# Tuning a helical minibinder against a DUF5753 protein

The starting design was an 81-residue minibinder that laid its first and third helices against a DUF5753 domain-containing protein from Thermomonosporaceae.

Target sequence: MPLGAEECLSELAFELESKGWMTLPQFDTSPKFLRVIDVRVPRIGQSVMLVAAPKVPSAEQVPWYKSATGVLFGPCTAPAKAAEAVHHLLAPWVSSALQARRDTHEPFQ

Starting binder: MTAEELYELIEKVKRQLQRVAQSGSSKDAAEAAKAFKEVSEEFDEVMGEDDDGGSELYDELFIAFDELRDIAEYLSDLFNR

This is the structural model for those sequences.
């Protein structure tokens, strides 16, 4: 059976939370999406939503996780792999933001 | 500008903001804030002129812009003290 959008995004959320991210599901909107943050710098976040299977000959014919601007994170059948892609995108952002905050002595908000 | 072109511009400015966070340069932060203001103006034009009411492309564009705005406002607050 094909997974629904909320189920796919919830599987990704579980994988991301196991990596230490906080996930904020926005399932009462169109499109449904997941906002992924580190609570230490919550304004630096990543939205994740679904797109129909990419029209690439070797791609799986299942929905894929993507950013709002079209960056692909992986197929919904591999939520752990997609979570790793999100982590690689977002972790350097959070690291830089935390370092910049410490350098300016701003309190965490 | 088209919605697709605006997606590309949002990504470009997002990467510019990422470099500001990495460098810690107040000058680069000011330049990125100016770039974000220009994106905001383009966003208002695209959404105001082409409001098709629930187009998936424009719904996603709104989410992308809100994400960019949060980042831009955070870094602006951090570097414009």
């Amino acid at each position: 059976m094909p997974l629904g959008a909320e189920e796919c995004l919830s599987e990704l959320a579980f994988e991301l939370e196991s990596k230490g991210w906080m996930t904020l599901p926005q399932f009462d909107t169109s499109p449904k999406f997941l906002r992924v943050i580190d609570v230490r710098v919550p304004r630096i976040g990543q939205s994740v939503m679904l797109v129909a299977a990419p029209k690439v000959p070797s791609a799986e014919q299942v929905p894929w996780y993507k950013s709002a601007t079209g960056v692909l994170f992986g197929p919904c059948t591999a939520p752990a792999k997609a979570a790793e892609a999100v982590h690689h995108l977002l972790a350097p952002w959070v690291s830089s933001a935390l370092q910049a905050r410490r350098d300016t002595h701003e309190p965490f908000q | 500008m088209t919605a697709e072109e605006l997606y590309e511009l949002i990504e470009k400015v997002k990467r510019q903001l990422q470099r500001v966070a990495q460098s810690g340069s107040s000058k680069d932060a000011a330049e990125a804030a100016k770039a974000f203001k220009e994106v905001s103006e383009e966003f208002d034009e695209v959404m105001g002129e082409d409001d098709d009411g629930g187009s998936e492309l424009y719904d996603e564009l709104f989410i992308a812009f809100d994400e960019l705005r949060d980042i831009a406002e955070y870094l602006s607050d951090l570097f414009n003290r």

The binder's first helix ran from the target's Thr69 loop to its Trp93 helix. The third crossed the target's strands, with binder Ile63 against Pro31, Phe33, Met49 and Ala68, and acidic side chains paired with target Lys66, Arg35 and Arg43.

Every structure and binding effect here was computed, not measured. Each mutant was built on the current lead, the best design up to that point, and compared with it. Swaps always name binder residues.

## Y7G + L17K + E60K + D77E

This mutant was predicted to bind far worse than the starting design, and no reliable complex emerged. Binder Glu60 had formed a salt bridge with target Lys66, so a lysine there probably replaced attraction with repulsion. Y7G also removed the ring that had rested on target Thr69.

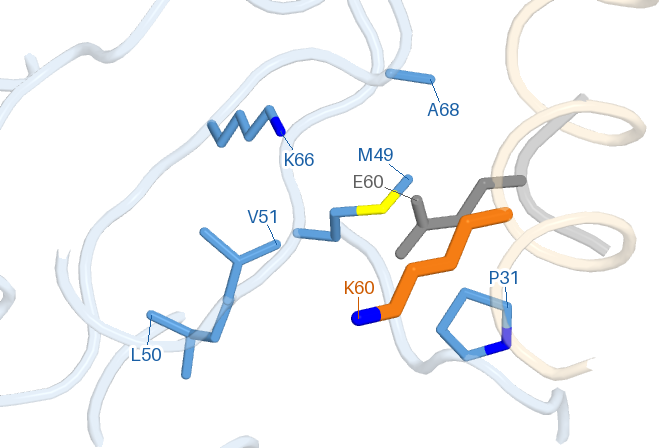
The E60K site near target Pro31, Met49 and Lys66, with the old side chain in gray, the new one in orange and target residues in blue. Dashes in these pictures mark polar contacts in a single prediction; the discussion ignores those that don't recur across predictions.

## Q18H + E67D + D70P + D77Y

These swaps were expected to strengthen the complex, and the mutant became the current lead. The shorter Asp67 kept its hydrogen bonds to target Ser47 and gained a salt bridge with Arg35. Pro70 gave up the old aspartate's bridges to target Arg35 and Arg43 but still leaned on Arg43.

Binder His18 stayed against target Trp93 and added a hydrogen bond to the Leu89 backbone, while binder Tyr77 found no lasting partner. The new polar contacts may have outweighed the lost ones, though no single swap could be credited.

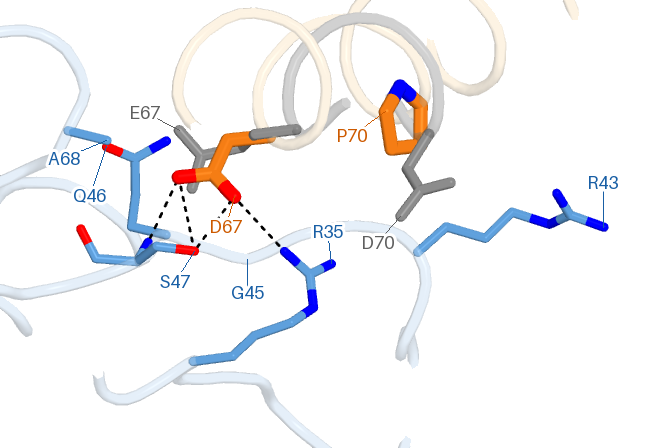
E67D and D70P beside target Arg35, Arg43, Gln46 and Ser47.

## A64Q + D67H + P70F + R81Q

The mutant lost heavily to the current lead on predicted affinity, and its placement was uncertain. Histidine lacked the negative charge that binder Asp67 had offered target Arg35. Larger side chains may also have crowded the spots where binder Ala64 met target Ala68 and binder Pro70 met Arg43.

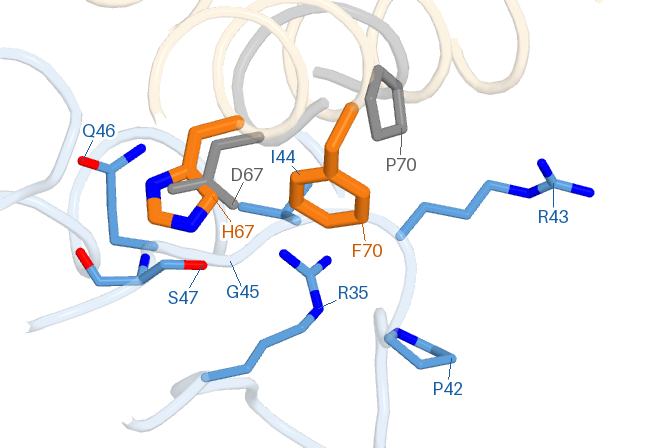
D67H and P70F laid onto the earlier design's pose, near target Arg35, Arg43 and Ser47.

## E60P + L68M + I71F

The computed verdict was strongly detrimental, with no trustworthy binding mode. Proline at position 60 removed the acid facing target Lys66 and could have distorted the helix. Binder Leu68 had touched target Thr69, and Ile71 had touched Ile44 and Trp93, but the effects of replacing them could not be separated.

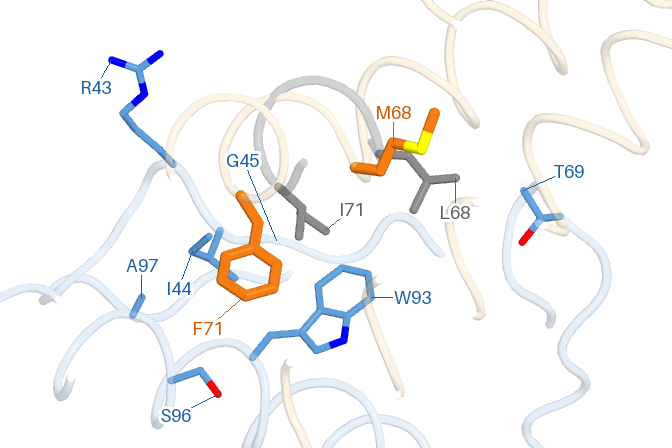
I71F and L68M with target Ile44, Thr69 and Trp93.

## D59N + E60T + L68Q

With these swaps, the binder was predicted to bind much more weakly, in a shifted position. Thr60 touched target Ala68 but lost the glutamate's salt bridge to Lys66 and its packing on Pro31 and Met49. Polar Gln68 let go of target Thr69. A new hydrogen bond from binder Asn59 to the target's Ser30 backbone apparently did not compensate.

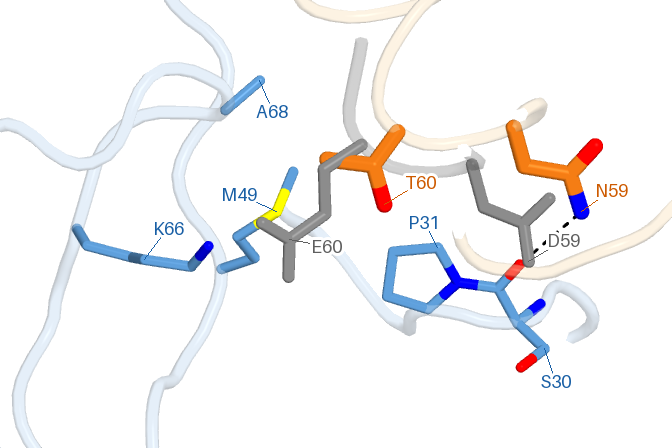
E60T and D59N near target Ser30, Pro31, Met49 and Lys66.

## D67E + Y74F + L78H

This set was expected to weaken the complex sharply. Glu67 hydrogen-bonded to target Gln46 and Ser47 but lost the bridge to Arg35, suggesting that length mattered as well as charge. Binder Phe74 traded target Val41 and Arg43 for Ala97 and Arg101, and His78 moved toward Asp103. Binder Leu17 also came away from target Trp93.

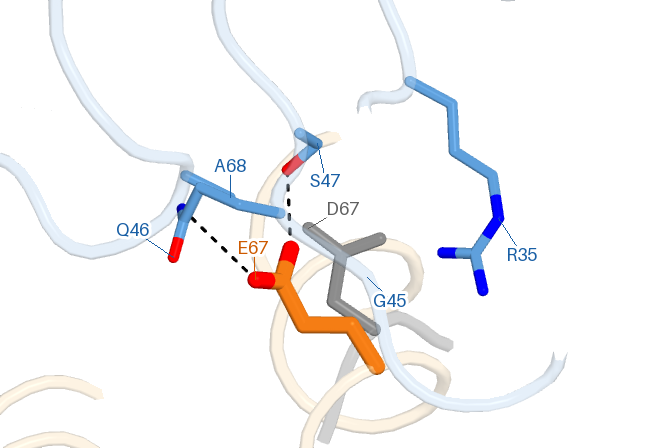
D67E beside target Arg35, Gln46 and Ser47.

## L17S + D59E + L68K + Y77F

On predicted affinity, this mutant fell far behind the current lead and had no convincing bound arrangement. Binder Leu17 had rested on target Trp93, and Leu68 on Thr69. A small serine and a charged lysine were probably poor substitutes for those greasy side chains. The other two positions had made little contact.

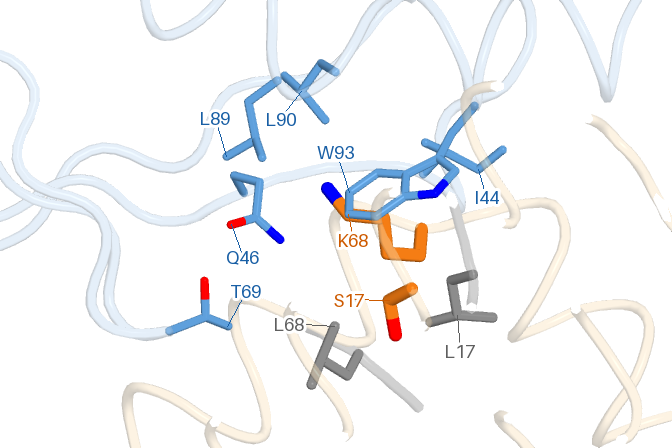
L17S and L68K laid onto the earlier design's pose, near target Thr69 and Trp93.

## L17M + H18L + A64W + L78Y

The modelled effect was severely harmful, and the binder could not be placed reliably. Leucine could not reproduce the hydrogen bond from binder His18 to the target's Leu89 backbone. Tryptophan may have been too big for the space beside target Ala68 and Thr69, and tyrosine added bulk where binder Leu78 had met target Ala97, Ala100 and Arg101.

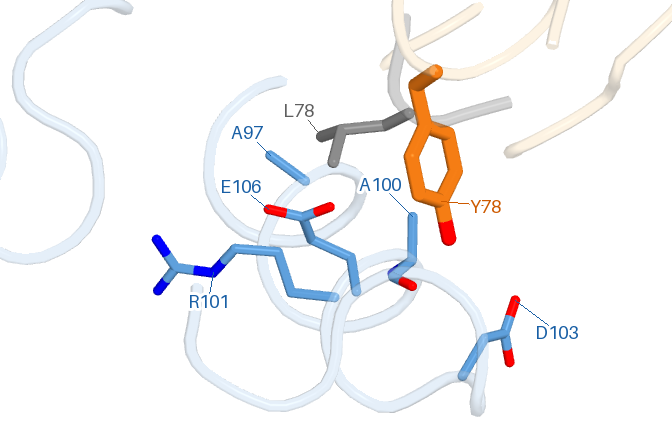
L78Y laid onto the earlier design's pose, beside target Ala97, Ala100 and Arg101.

## H18Q + A64P + D67N + Y74E

This mutant was predicted to bind far less well, without a dependable pose. Asn67 kept roughly the shape of aspartate but not the charge that paired with target Arg35. Pro64 risked kinking the binder's helix, and Glu74 put an acid where a ring had covered target Val41, Arg43 and Ile44.

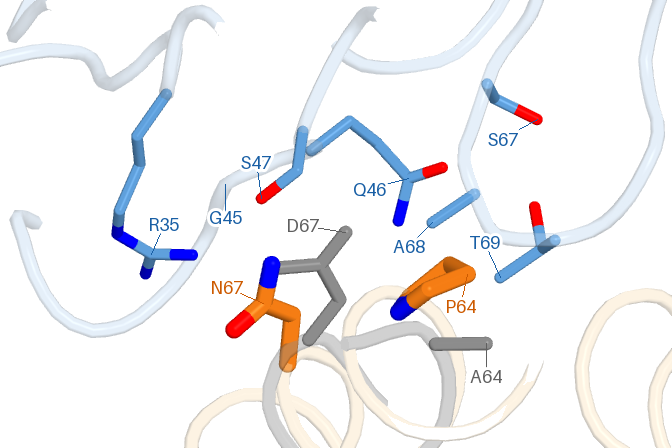
D67N and A64P laid onto the earlier design's pose, near target Arg35, Ser47 and Ala68.

## Y7L + A21H + I71M

These swaps were expected to tighten the complex, and the mutant took over as the current lead. His21 kept the alanine's contacts with target Pro92 and Trp93 and reached Ser96 with a hydrogen bond. Leu7 stayed on target Thr69 but lost the tyrosine's bond to the Ala68 backbone. Met71 kept target Trp93 and released Ile44.

The whole binder shifted, with its Glu11 now hydrogen-bonded to target Thr69 and its Tyr74 among target Ile44, Trp93, Ser96, Ala97 and Phe108. The gain may have come from this new seating as much as from any one side chain.

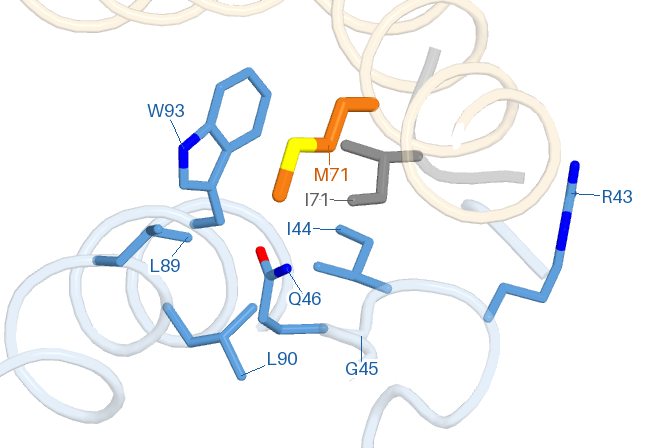
I71M near target Ile44, Leu90 and Trp93.

## I10Y + I63F + Y74T + L75F

The mutant trailed the current lead badly on predicted affinity, and its position on the target was unresolved. Threonine was probably too small to fill the place of binder Tyr74. The other swaps put rings where aliphatic side chains had fitted: binder Ile10 on target Thr69, Ile63 on the Phe33 patch and Leu75 on Trp93.

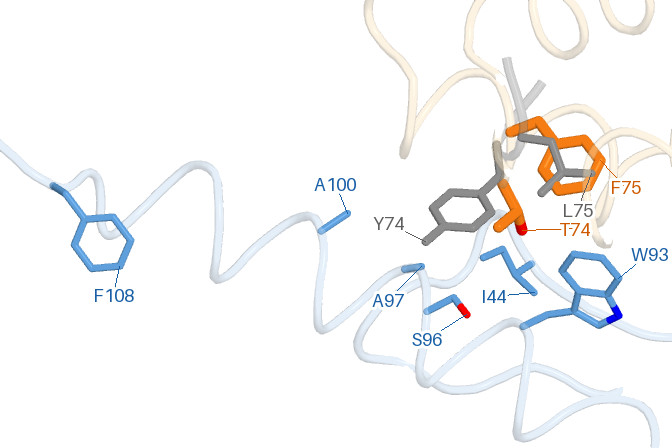
Y74T and L75F with target Ile44, Trp93, Ala97 and Phe108.

## E11Q + I63L + L75M

Conservative as these swaps looked, the computed verdict was highly unfavorable. Leu63 held only target Phe33, whereas isoleucine had also touched Pro31, Met49 and Ala68, which suggested that the patch was sensitive to side-chain branching. Binder Gln11 lost the hydrogen bond to target Thr69, while Met75 stayed on Trp93.

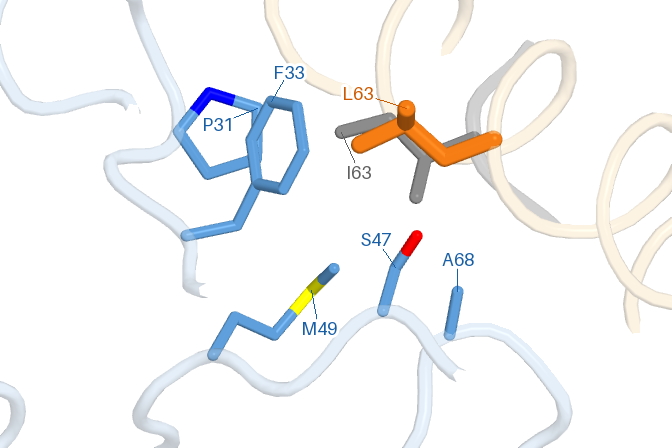
I63L with target Pro31, Phe33, Met49 and Ala68.

## E11D + H18E + D67E + E73K

Predicted binding was much poorer with this combination. Glu67 again missed target Arg35, and this time lost Ser47 too. Lys73 replaced a salt bridge to target Arg43 with a likely repulsive pairing of positive charges. The shorter Asp11 no longer hydrogen-bonded to target Thr69, and Glu18 kept Trp93 but lost Leu89.

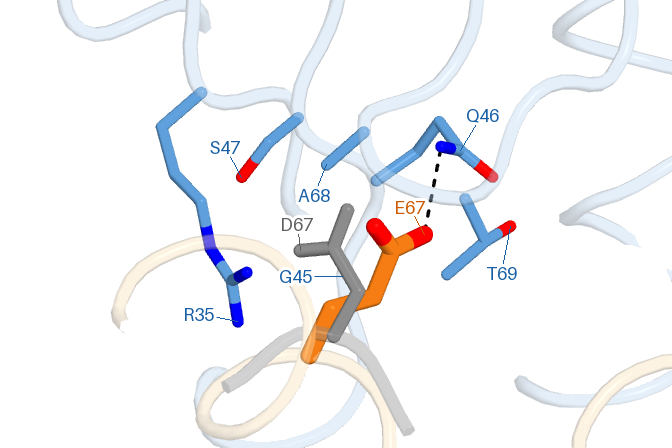
D67E near target Arg35, Gln46 and Ser47.

## E11R + E60L + D67Y + M71S

These swaps were expected to destabilize the complex greatly, and no credible pose was found. They removed the binder acids that had engaged target Thr69, Lys66 and Arg35, while serine offered little surface where binder Met71 had touched target Trp93. Losing so many anchors at once probably explained the result.

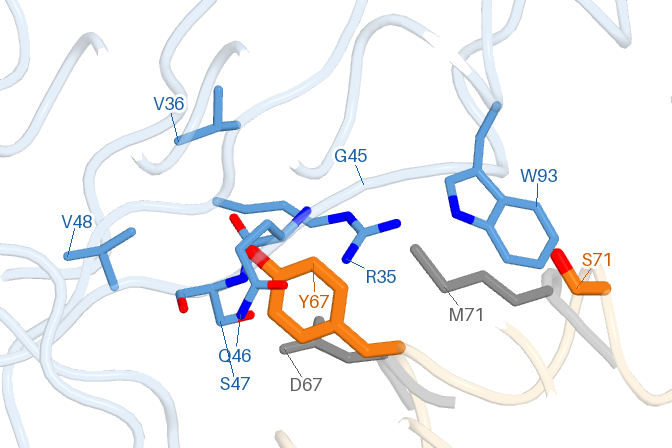
D67Y and M71S laid onto the earlier design's pose, near target Arg35, Ser47 and Trp93.

## L7R + E60R + P70D

The current lead beat this mutant by a wide margin on predicted affinity, and the new complex was poorly defined. Arg60 brought a positive charge to the site facing target Lys66, the likeliest problem. Arg7 replaced a nonpolar contact with target Thr69. Asp70 had paired with target arginines in the starting design, but restoring it did not rescue this combination.

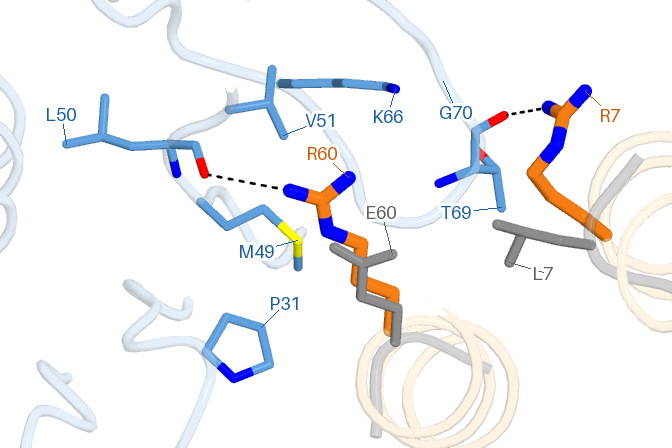
E60R and L7R near target Met49, Lys66 and Thr69.

## L7G + H21S + D67E + L78W

The modelled outcome was markedly detrimental, and the binder moved. Gly7 only grazed target Thr69, and Ser21 lost the histidine's packing and its hydrogen bond to target Ser96, so shrinking both probably loosened the first helix. Glu67 bonded to the target backbone at Gln46 and Ser47 but once more lacked Arg35. Bulky Trp78 merely brushed target Thr104.

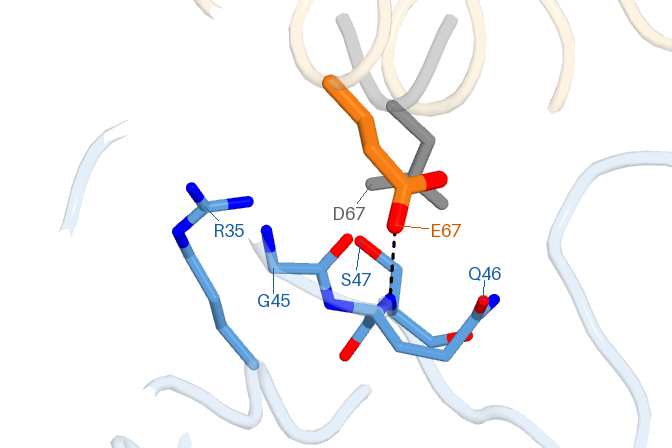
D67E with target Arg35, Gly45, Gln46 and Ser47.

## K14S + M71F + Y74L

This mutant was predicted to bind about as well as the current lead, which stayed in place. Phe71 reached beyond target Trp93 to Ile44, Gly45 and Leu90, so phenylalanine was tolerable here despite its part in an earlier setback. Leu74 kept most of the tyrosine's packing but none of its hydrogen bonds. Ser14 bonded to target Thr69, whereas lysine had bonded to Gln46, and binder Glu11 lost its own bond to Thr69. Gains and losses seemed to cancel.

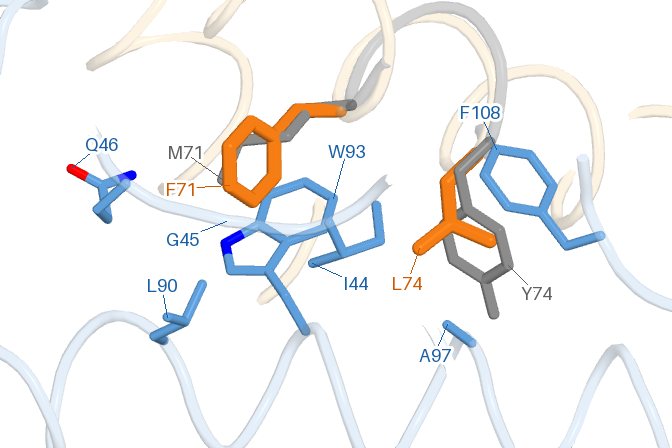
Y74L and M71F among target Ile44, Leu90, Trp93 and Phe108.

## What the target wants from a binder

The best design combined Q18H + E67D + D70P + D77Y with Y7L + A21H + I71M. Its modelled interface was confident, and its predicted binding was far better than at the start.

Final binder: MTAEELLELIEKVKRQLHRVHQSGSSKDAAEAAKAFKEVSEEFDEVMGEDDDGGSELYDELFIAFDDLRPMAEYLSYLFNR

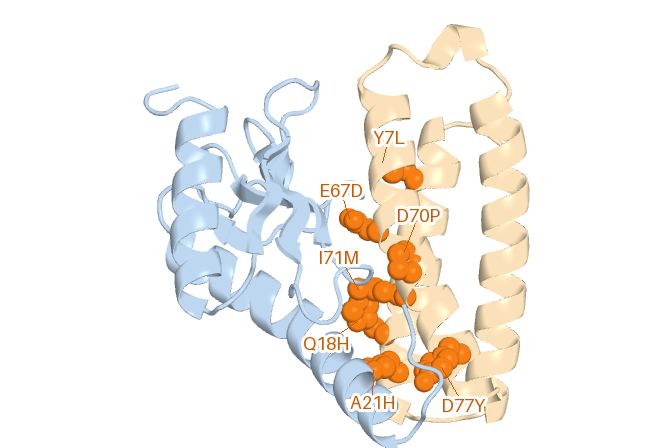
The final complex, with the target in pale blue, the binder in pale orange and side chains that differ from the start as orange spheres.

Because swaps always came in groups, each preference below is an inference. The predictions favor acids on the binder's third helix: Glu60 for target Lys66, the short Asp67 for Arg35 and Ser47, and Glu73 for Arg43. They also favor isoleucine at position 63, on the patch around target Phe33, and a small residue at 64.

Around target Trp93, they favor sizeable nonpolar side chains: binder Leu17 and Leu75, with Met71 and Tyr74 or, in a suitable context, Phe71 and Leu74. Histidines at 18 and 21 add hydrogen bonds to that target helix. Binder Leu7, Ile10 and Glu11 cover target Thr69, and Tyr77 reaches target Pro107 and Phe108 in the final pose.

The predictions argue against positive charge at binder positions 60 and 73, lengthening or neutralizing Asp67, adding bulk at 63 or 64, and putting small polar residues in place of the nonpolar ones around target Trp93.